Nanobody design against a Coriobacteriia PTS EIIB domain

The target was a PTS EIIB type-1 domain-containing protein from Coriobacteriia, and the sequence used may be only one domain of it. The binder was a 116-residue nanobody (VHH). All structures and binding effects described here were computed, and none was measured.

Target sequence: MASIFERITEAFKSDDSEVVKEAVKAAATAGNILQAVGGKENVESVANCATRLRLTLKDTSKVDYAGCMAAGAIGIVKPEDEANGVHVVLGSDKVQNVTDAFKELL

Starting nanobody: QVQLQESGGGLVQAGGSLRLSCVASGRSSVRLALVWFRQAPGKERKFVAAIVNDFTIYAESVKGRFTISRDNAKNTVHLQMNSLKPEDTAVYYCHSYDSRLDESYWGKGTQVTVSS

The two are predicted to dock like this:
């Protein structure tokens, strides 16, 4: 799977500034969330559903909720059936691009 | 909420150097992704260089001649442009994205003119 940085490089070859801008948006959002959840050393797993970035963290006490909201999160969910699970609600229009970027930053 | 201001443009002879700066102000940190674009007269804006977190990416036409860097403490991104060519003549714009507001911001641009 191409990294977000590879997509930016390929967009230059096609002169497609809109693709570059979209890739940068996803990377910025993912990077801000990654910082807010304690950095890559705190992340055990990453997945998504239709609206949520679904994380398993080593230490959920490191989550900066205000930082997640400042990064563009709509909400934060701690599912009862996942002991170290933290879900960042992003909505259907952002979630896949942000998840992909998040994986590339780990 | 992010305001961007470019500086450092000017007239320079081919082979010369310029250092552009983009200062971000407002409520957001410059840890946002920042991208330099340029627009020559009558052309579309084209990608020049980007800094995303700690990664840098360059257009092939500037690779090896331009260097992007970030000073997080000063909310500033620099573009060091060396070995300038007449084809580098353009208005250079910085661009960033605020993920909280889902908004993109552009500076007003700084003119770079490279004479032969």
């Amino acid at each position: 799977m191409a990294s977000i940085f590879e997509r930016i490089t390929e967009a230059f070859k096609s002169d497609d500034s809109e693709v570059v801008k979209e890739a940068v948006k996803a990377a910025a959002t993912a990077g801000n969330i990654l910082q807010a959840v304690g950095g890559k050393e705190n992340v055990e797993s990453v997945a998504n559903c239709a609206t949520r970035l679904r994380l398993t963290l080593k230490d959920t006490s490191k989550v900066d909720y205000a930082g997640c909201m400042a990064a563009g999160a709509i909400g934060i969910v701690k599912p009862e059936d996942e002991a170290n699970g933290v879900h960042v609600v992003l909505g259907s229009d952002k979630v896949q691009n942000v998840t992909d970027a998040f994986k590339e930053l780990l | 909420q992010v305001q961007l201001q470019e500086s450092g443009g000017g007239l320079v002879q081919a082979g010369g150097s310029l250092r552009l700066s983009c200062v971000a102000s407002g409520r957001s940190s410059v840890r946002l992704a920042l991208v330099w674009f340029r627009q020559a007269p009558g052309k579309e804006r084209k990608f020049v260089a980007a800094i995303v977190n700690d990664f840098t990416i360059y257009a092939e036409s500037v690779k090896g001649r331009f260097t992007i860097s970030r000073d997080n403490a000063k909310n500033t991104v620099h573009l060091q442009m060396n070995s300038l060519k007449p084809e580098d003549t353009a208005v250079y714009y910085c661009h960033s994205y605020d993920s909280r507001l889902d908004e993109s911001y552009w500076g007003k641009g700084t003119q770079v003119t490279v004479s032969s």

Residues are numbered sequentially along each chain, without an antibody numbering scheme. The site was largely helical, comprising target F5, I8 and F12, a stretch from D15 to N32, and A70 and A71. In the starting model, CDR2 lay against the target's N-terminal hydrophobic residues and A27, CDR1 against V24 and A28, and CDR3 along K21, K25, T29, N32, A70 and A71. Binder framework residues, including F37, F47 and W106, also made contact. Each candidate was built from the running best and compared with it.

1. V52->I lengthened a CDR2 side chain that rested on target A27. In comparison to the starting design, the binder carrying it showed a predicted gain in affinity. I52 reached both A27 and A28, so the extra carbon probably filled space over these small alanines. Binder F37 also gained target V20 and binder I57 gained target F12, while binder A59 lost F12 and binder S99 lost its packing on A71. The substitution was carried forward.

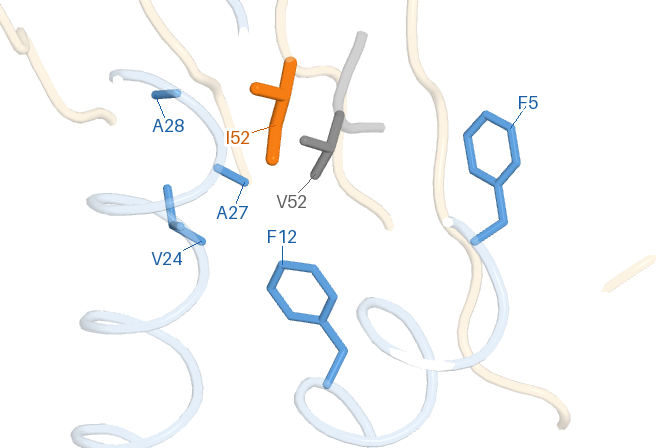
V52->I near target V24, A27 and A28, with the old side chain gray, the new one orange and target residues blue. Each close-up shows one of several predicted models, with close polar atoms joined by dashes; the text goes by what most predictions agree on, which may be fewer bonds.

2. S99->I replaced a CDR3 serine that lay against target T29 and hydrogen-bonded to target N32 and the backbone of A71. Carrying it, the binder was predicted to bind far worse than the running best. No reliable pose emerged. Isoleucine is bulkier and has no hydroxyl, which suggests that this spot needed a small hydrogen-bonding side chain.

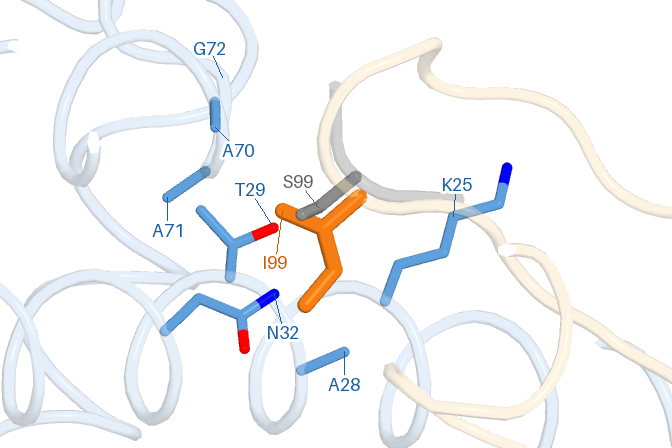
S99->I laid onto the earlier pose, near target T29, N32, A70 and A71.

3. R100->V changed the next CDR3 residue, which packed against target A70. The binder with this substitution was predicted to underperform the running best. Valine still touched A70, and binder L32 gained target N32, but binder F47 lost target V20 and binder S99 lost target T29. A β-branched residue may have altered the loop's shape, although the local contacts offered no clear explanation.

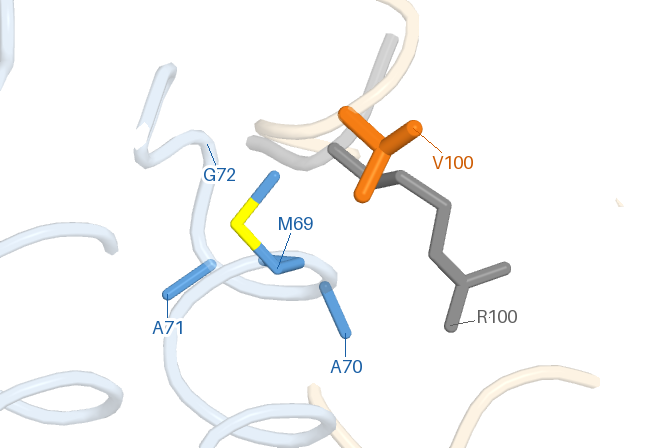
R100->V beside target M69, A70, A71 and G72.

4. R31->N and Y97->S were made together. Binder R31, in CDR1, only grazed target N32 and Q35, while Y97, in CDR3, lay against target K25. The double variant was predicted to be much the weaker binder, and it could not be placed on the target with confidence. Removing the ring from the lysine's aliphatic stem was a plausible cause, but the two effects could not be separated.

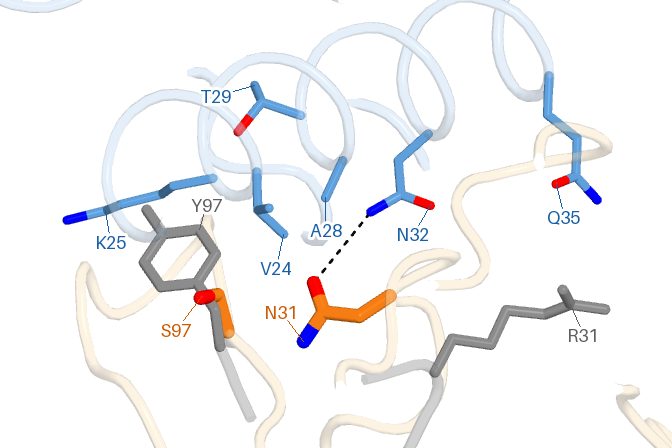
R31->N and Y97->S, with target V24, K25, A28, T29, N32 and Q35.

5. Y97->F took only the hydroxyl from the tyrosine lying against target K25. This was predicted to worsen binding greatly, and it left no dependable pose. The ring alone was apparently insufficient. The hydroxyl may have supported the loop or suited the lysine's polar surroundings, but no hydrogen bond from it to the target had been seen.

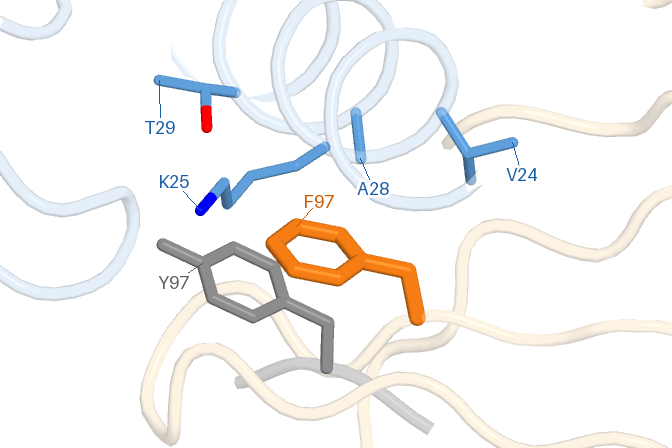
Y97->F near target V24, K25, A28 and T29.

6. D102->Y replaced a CDR3 aspartate in marginal contact with target K25 and K94. In comparison to the running best, the variant showed a large predicted loss of affinity. Its pose was unresolved. A negative charge can attract nearby lysines without close contact, so losing that charge, or adding a bulky ring, may have been responsible.

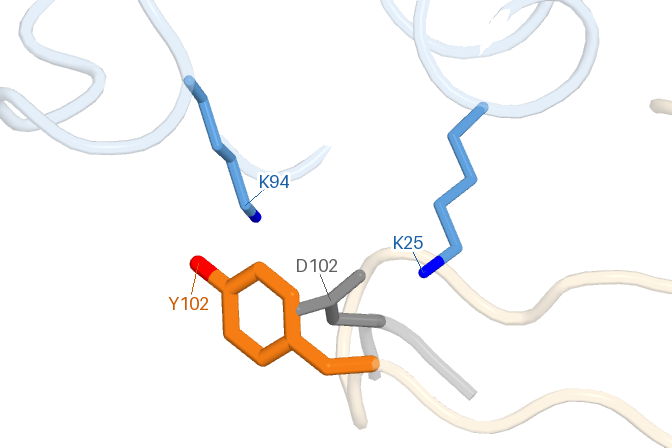
D102->Y laid onto the earlier pose, near target K25 and K94.

7. I57->L moved the branch point of a CDR2 side chain that packed against target F12. Carrying it, the binder was predicted to bind far worse than the running best. The pose shifted, and L57 merely brushed target I8. Binder F37 and F47 both lost target V20, and binder H95 lost target K21. Since the two residues are isomers, shape probably mattered here, and branching at the β-carbon may have suited both the nanobody backbone and F12.

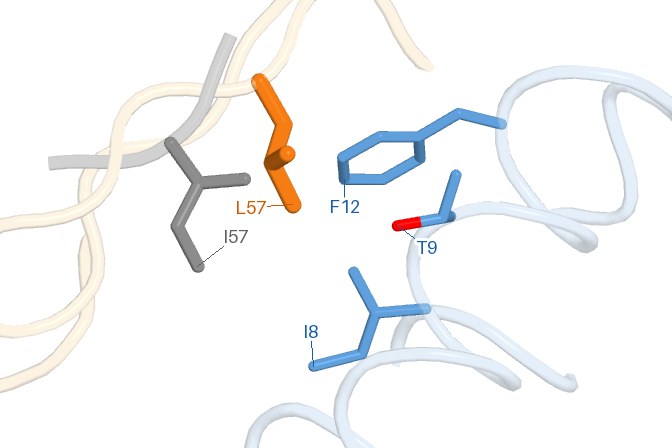
I57->L near target I8, T9 and F12.

8. F55->L exchanged a CDR2 ring, by then resting on target L105, for a smaller aliphatic side chain. The binder with this substitution was predicted to outbind the running best. In a shifted pose, L55 touched target I8 and T9 as well as L105. Binder A50 and I52 gained target F12, and I52 also reached L105, while binder F47 lost target V20 and binder H95 lost target K21. Leucine probably let CDR2 settle more closely against this hydrophobic patch. It joined I52 in the running best.

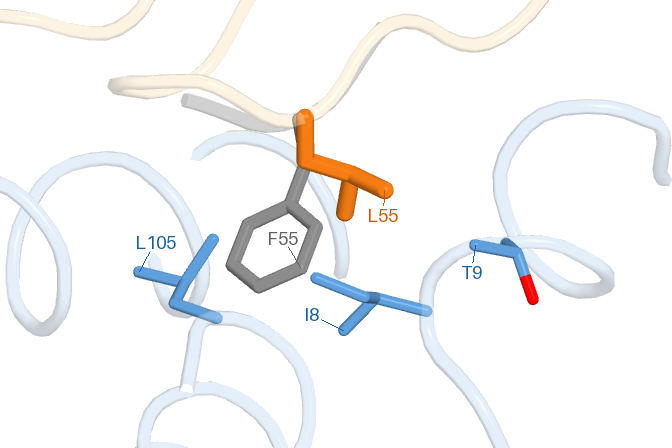
F55->L near target I8, T9 and L105, with the old binder laid onto the new pose.

9. N53->F replaced a CDR2 asparagine that sat against target G31 and hydrogen-bonded to its backbone. The variant was predicted to be the weaker binder. F53 packed against target L34 instead, and binder I52 lost target L105. Glycine leaves a helix backbone accessible to a short polar side chain, and the new hydrophobic contact apparently did not repay the lost bond.

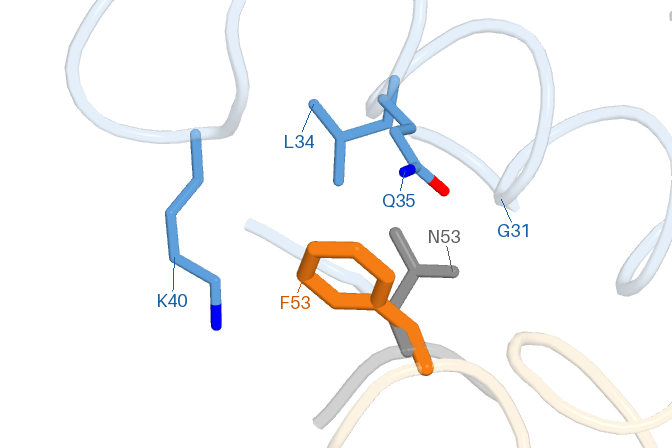
N53->F near target G31, L34, Q35 and K40.

10. I57->H put a polar ring where the binder's isoleucine was touching target T9 and F12. This was predicted to worsen binding greatly. The pose moved, with H57 and binder I52 meeting target F5. Binder F37 gained target F12 and binder D102 made a backbone hydrogen bond with target K21, but binder A50 and I52 lost F12, and I52 lost L105. Like leucine, histidine lacks a β-branch, and it probably fitted poorly against F12.

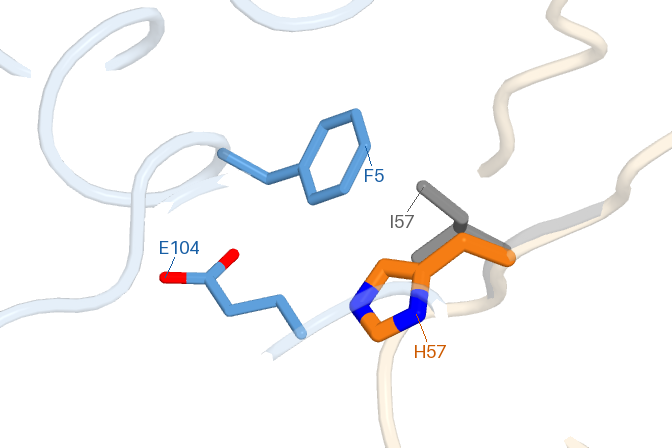
I57->H near target F5 and E104, with the old binder laid onto the new pose.

11. Y58->F removed the hydroxyl from a CDR2 tyrosine that only skimmed target K13. In comparison to the running best, the variant showed a predicted loss of affinity. F58 had no persistent target contact. Binder F47 and W106 gained target V20 and K21 respectively, but binder A50, I52 and I57 lost target F12, L105 and T9 in turn. The effect was probably indirect, perhaps through the positioning of CDR2.

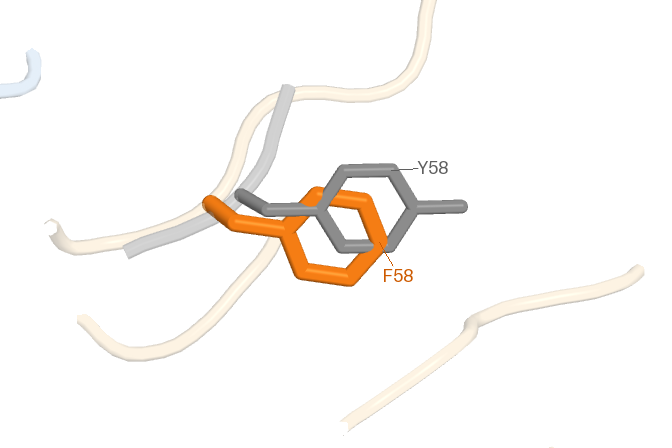
Y58->F, with no target residue close enough to be drawn.

12. L55->T shortened the binder side chain that spanned target I8, T9 and L105. Carrying it, the binder was predicted to bind worse than the running best. T55 kept only L105, and binder H95 lost target V24. Taken with the phenylalanine comparison, this suggested that the patch preferred a medium-sized aliphatic residue to either a ring or a short polar one.

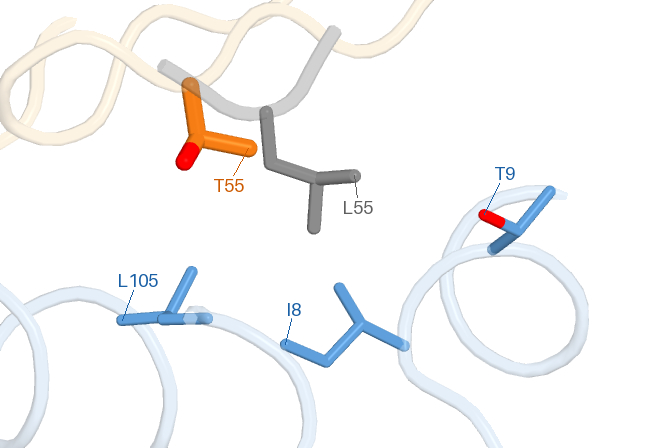
L55->T near target I8, T9 and L105.

13. Y58->Q replaced the tyrosine at the fringe of target K13 with a flexible amide. The binder with this substitution was predicted to underperform the running best by a wide margin. Q58 made no lasting target contact. Binder F47 gained target V20, while binder I52 lost target L105 and binder H95 lost target V24. These changes did not explain so large a drop, but both ring and hydroxyl may have supported the nanobody's own structure.

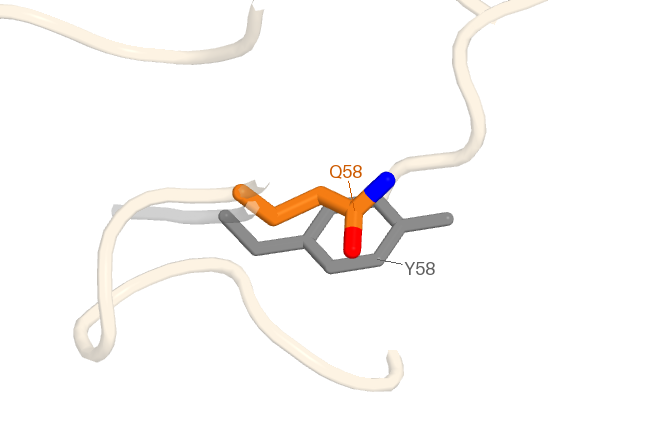
Y58->Q, with no target residue near enough to appear.

14. I57->V and S99->T were made together. Binder I57 touched target T9 and F12, while binder S99 packed against target T29 and A71 and hydrogen-bonded to target N32 and the A71 backbone. The double variant was predicted to be the stronger binder. In a shifted pose, V57 retained F12. T99 kept both hydrogen bonds, added one to the A70 backbone, and packed against A28 and A71. Elsewhere, binder F37, F47 and I52 gained target S17, V20 and V24 respectively, while binder A33 lost target A28 and binder A50 and I52 lost F12. Valine preserved the β-branch and threonine the hydroxyl, which may explain why the pair worked, but neither could be credited alone. Both were carried forward.

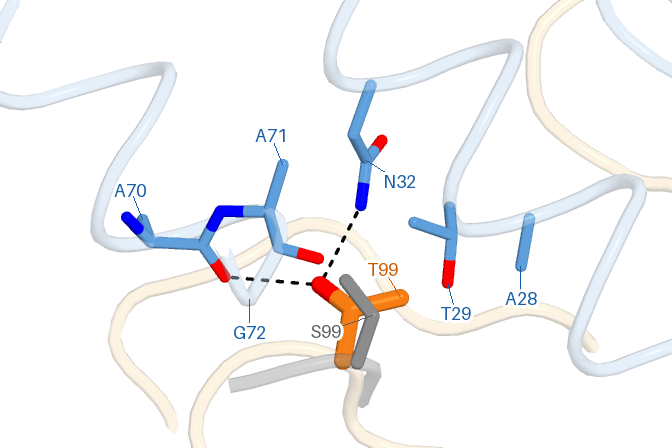
S99->T near target A28, T29, N32, A70, A71 and G72.

15. V57->H replaced the binder valine resting on target F12. This was predicted to worsen binding greatly. The pose shifted, and histidine again ended up against target F5. Binder D102 formed a salt bridge with target K25 and binder A33 regained target A28, but binder I52 lost target V24. The repeated result supported a preference for a β-branched hydrophobic residue at position 57.

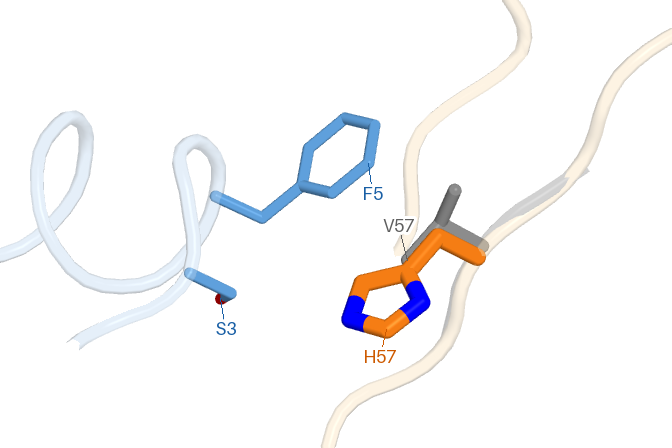
V57->H near target S3 and F5, with the old binder laid onto the new pose.

16. N53->F was tried on the updated binder, where the asparagine still touched target G31 and bonded to its backbone. In comparison to the running best, the variant showed a large predicted loss of affinity. F53 lay against target A28 and G31 without the hydrogen bond. Binder A50 gained target F12, but binder I52 lost target V24 and A28, suggesting that the ring also crowded its neighbor off the helix.

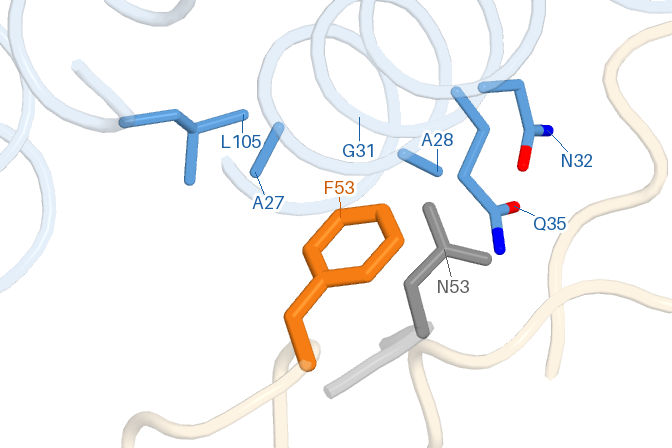
N53->F near target A27, A28, G31, N32, Q35 and L105.

17. N53->Q lengthened the binder amide bonded to target G31 by one carbon. Carrying it, the binder was predicted to bind worse than the running best. Q53 kept the G31 contacts and added a hydrogen bond to target N32. However, binder I52 lost target V24, binder H95 lost target K21, and binder T99 lost its bond to the target A70 backbone. The longer side chain probably made its bonds at the expense of the surrounding fit.

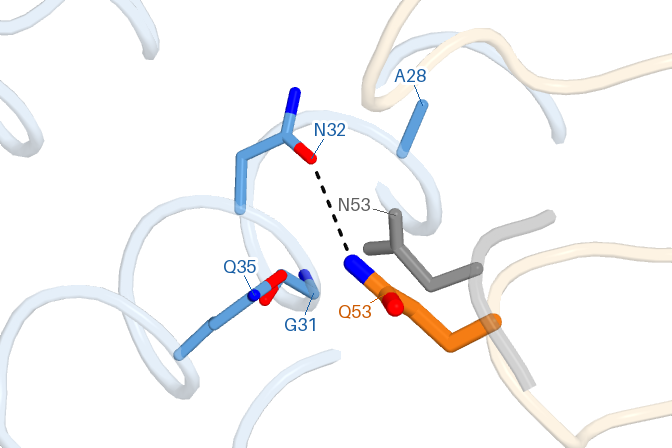
N53->Q near target A28, G31, N32 and Q35.

The best design overall was candidate 14, carrying V52->I, F55->L, I57->V and S99->T. It was predicted to bind far better than the starting nanobody, and its interface was modelled with confidence.

Final nanobody: QVQLQESGGGLVQAGGSLRLSCVASGRSSVRLALVWFRQAPGKERKFVAAIINDLTVYAESVKGRFTISRDNAKNTVHLQMNSLKPEDTAVYYCHSYDTRLDESYWGKGTQVTVSS

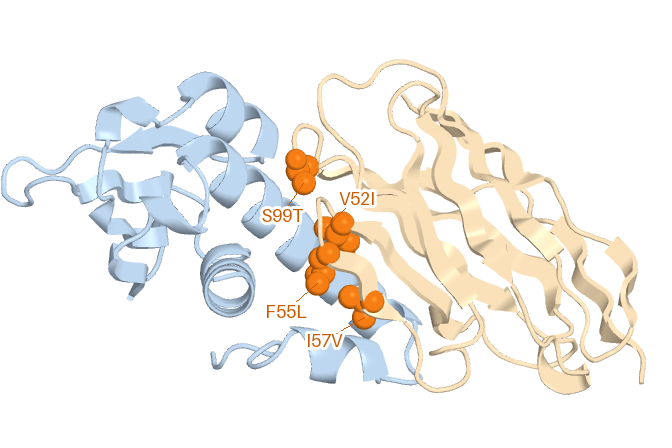
The final complex, with the target pale blue, the binder pale orange and the side chains that differ from the start as orange spheres.

The predictions favored modest aliphatic side chains against this target's hydrophobic surface: binder I52 over target V24, A27 and A28, and a β-branched residue at binder position 57 against target F12. Leucine was preferred at binder position 55, although it was not among the final model's main contacts. Binder V35, F37 and F47 covered the target surface around F12, V20 and V24, with binder H95 and W106 on target K21 and binder Y97 on target K25.

The polar contacts favored short side chains: binder N53 at the target G31 backbone, and a small hydroxyl residue at binder position 99 for target N32 and the backbone around A70 and A71. The predictions also favored keeping binder Y58, Y97, R100 and D102, even where their contacts were sparse. They argued against larger residues at binder position 53, phenylalanine or threonine at 55, leucine or histidine at 57, isoleucine at 99, and removal of either tyrosine's hydroxyl.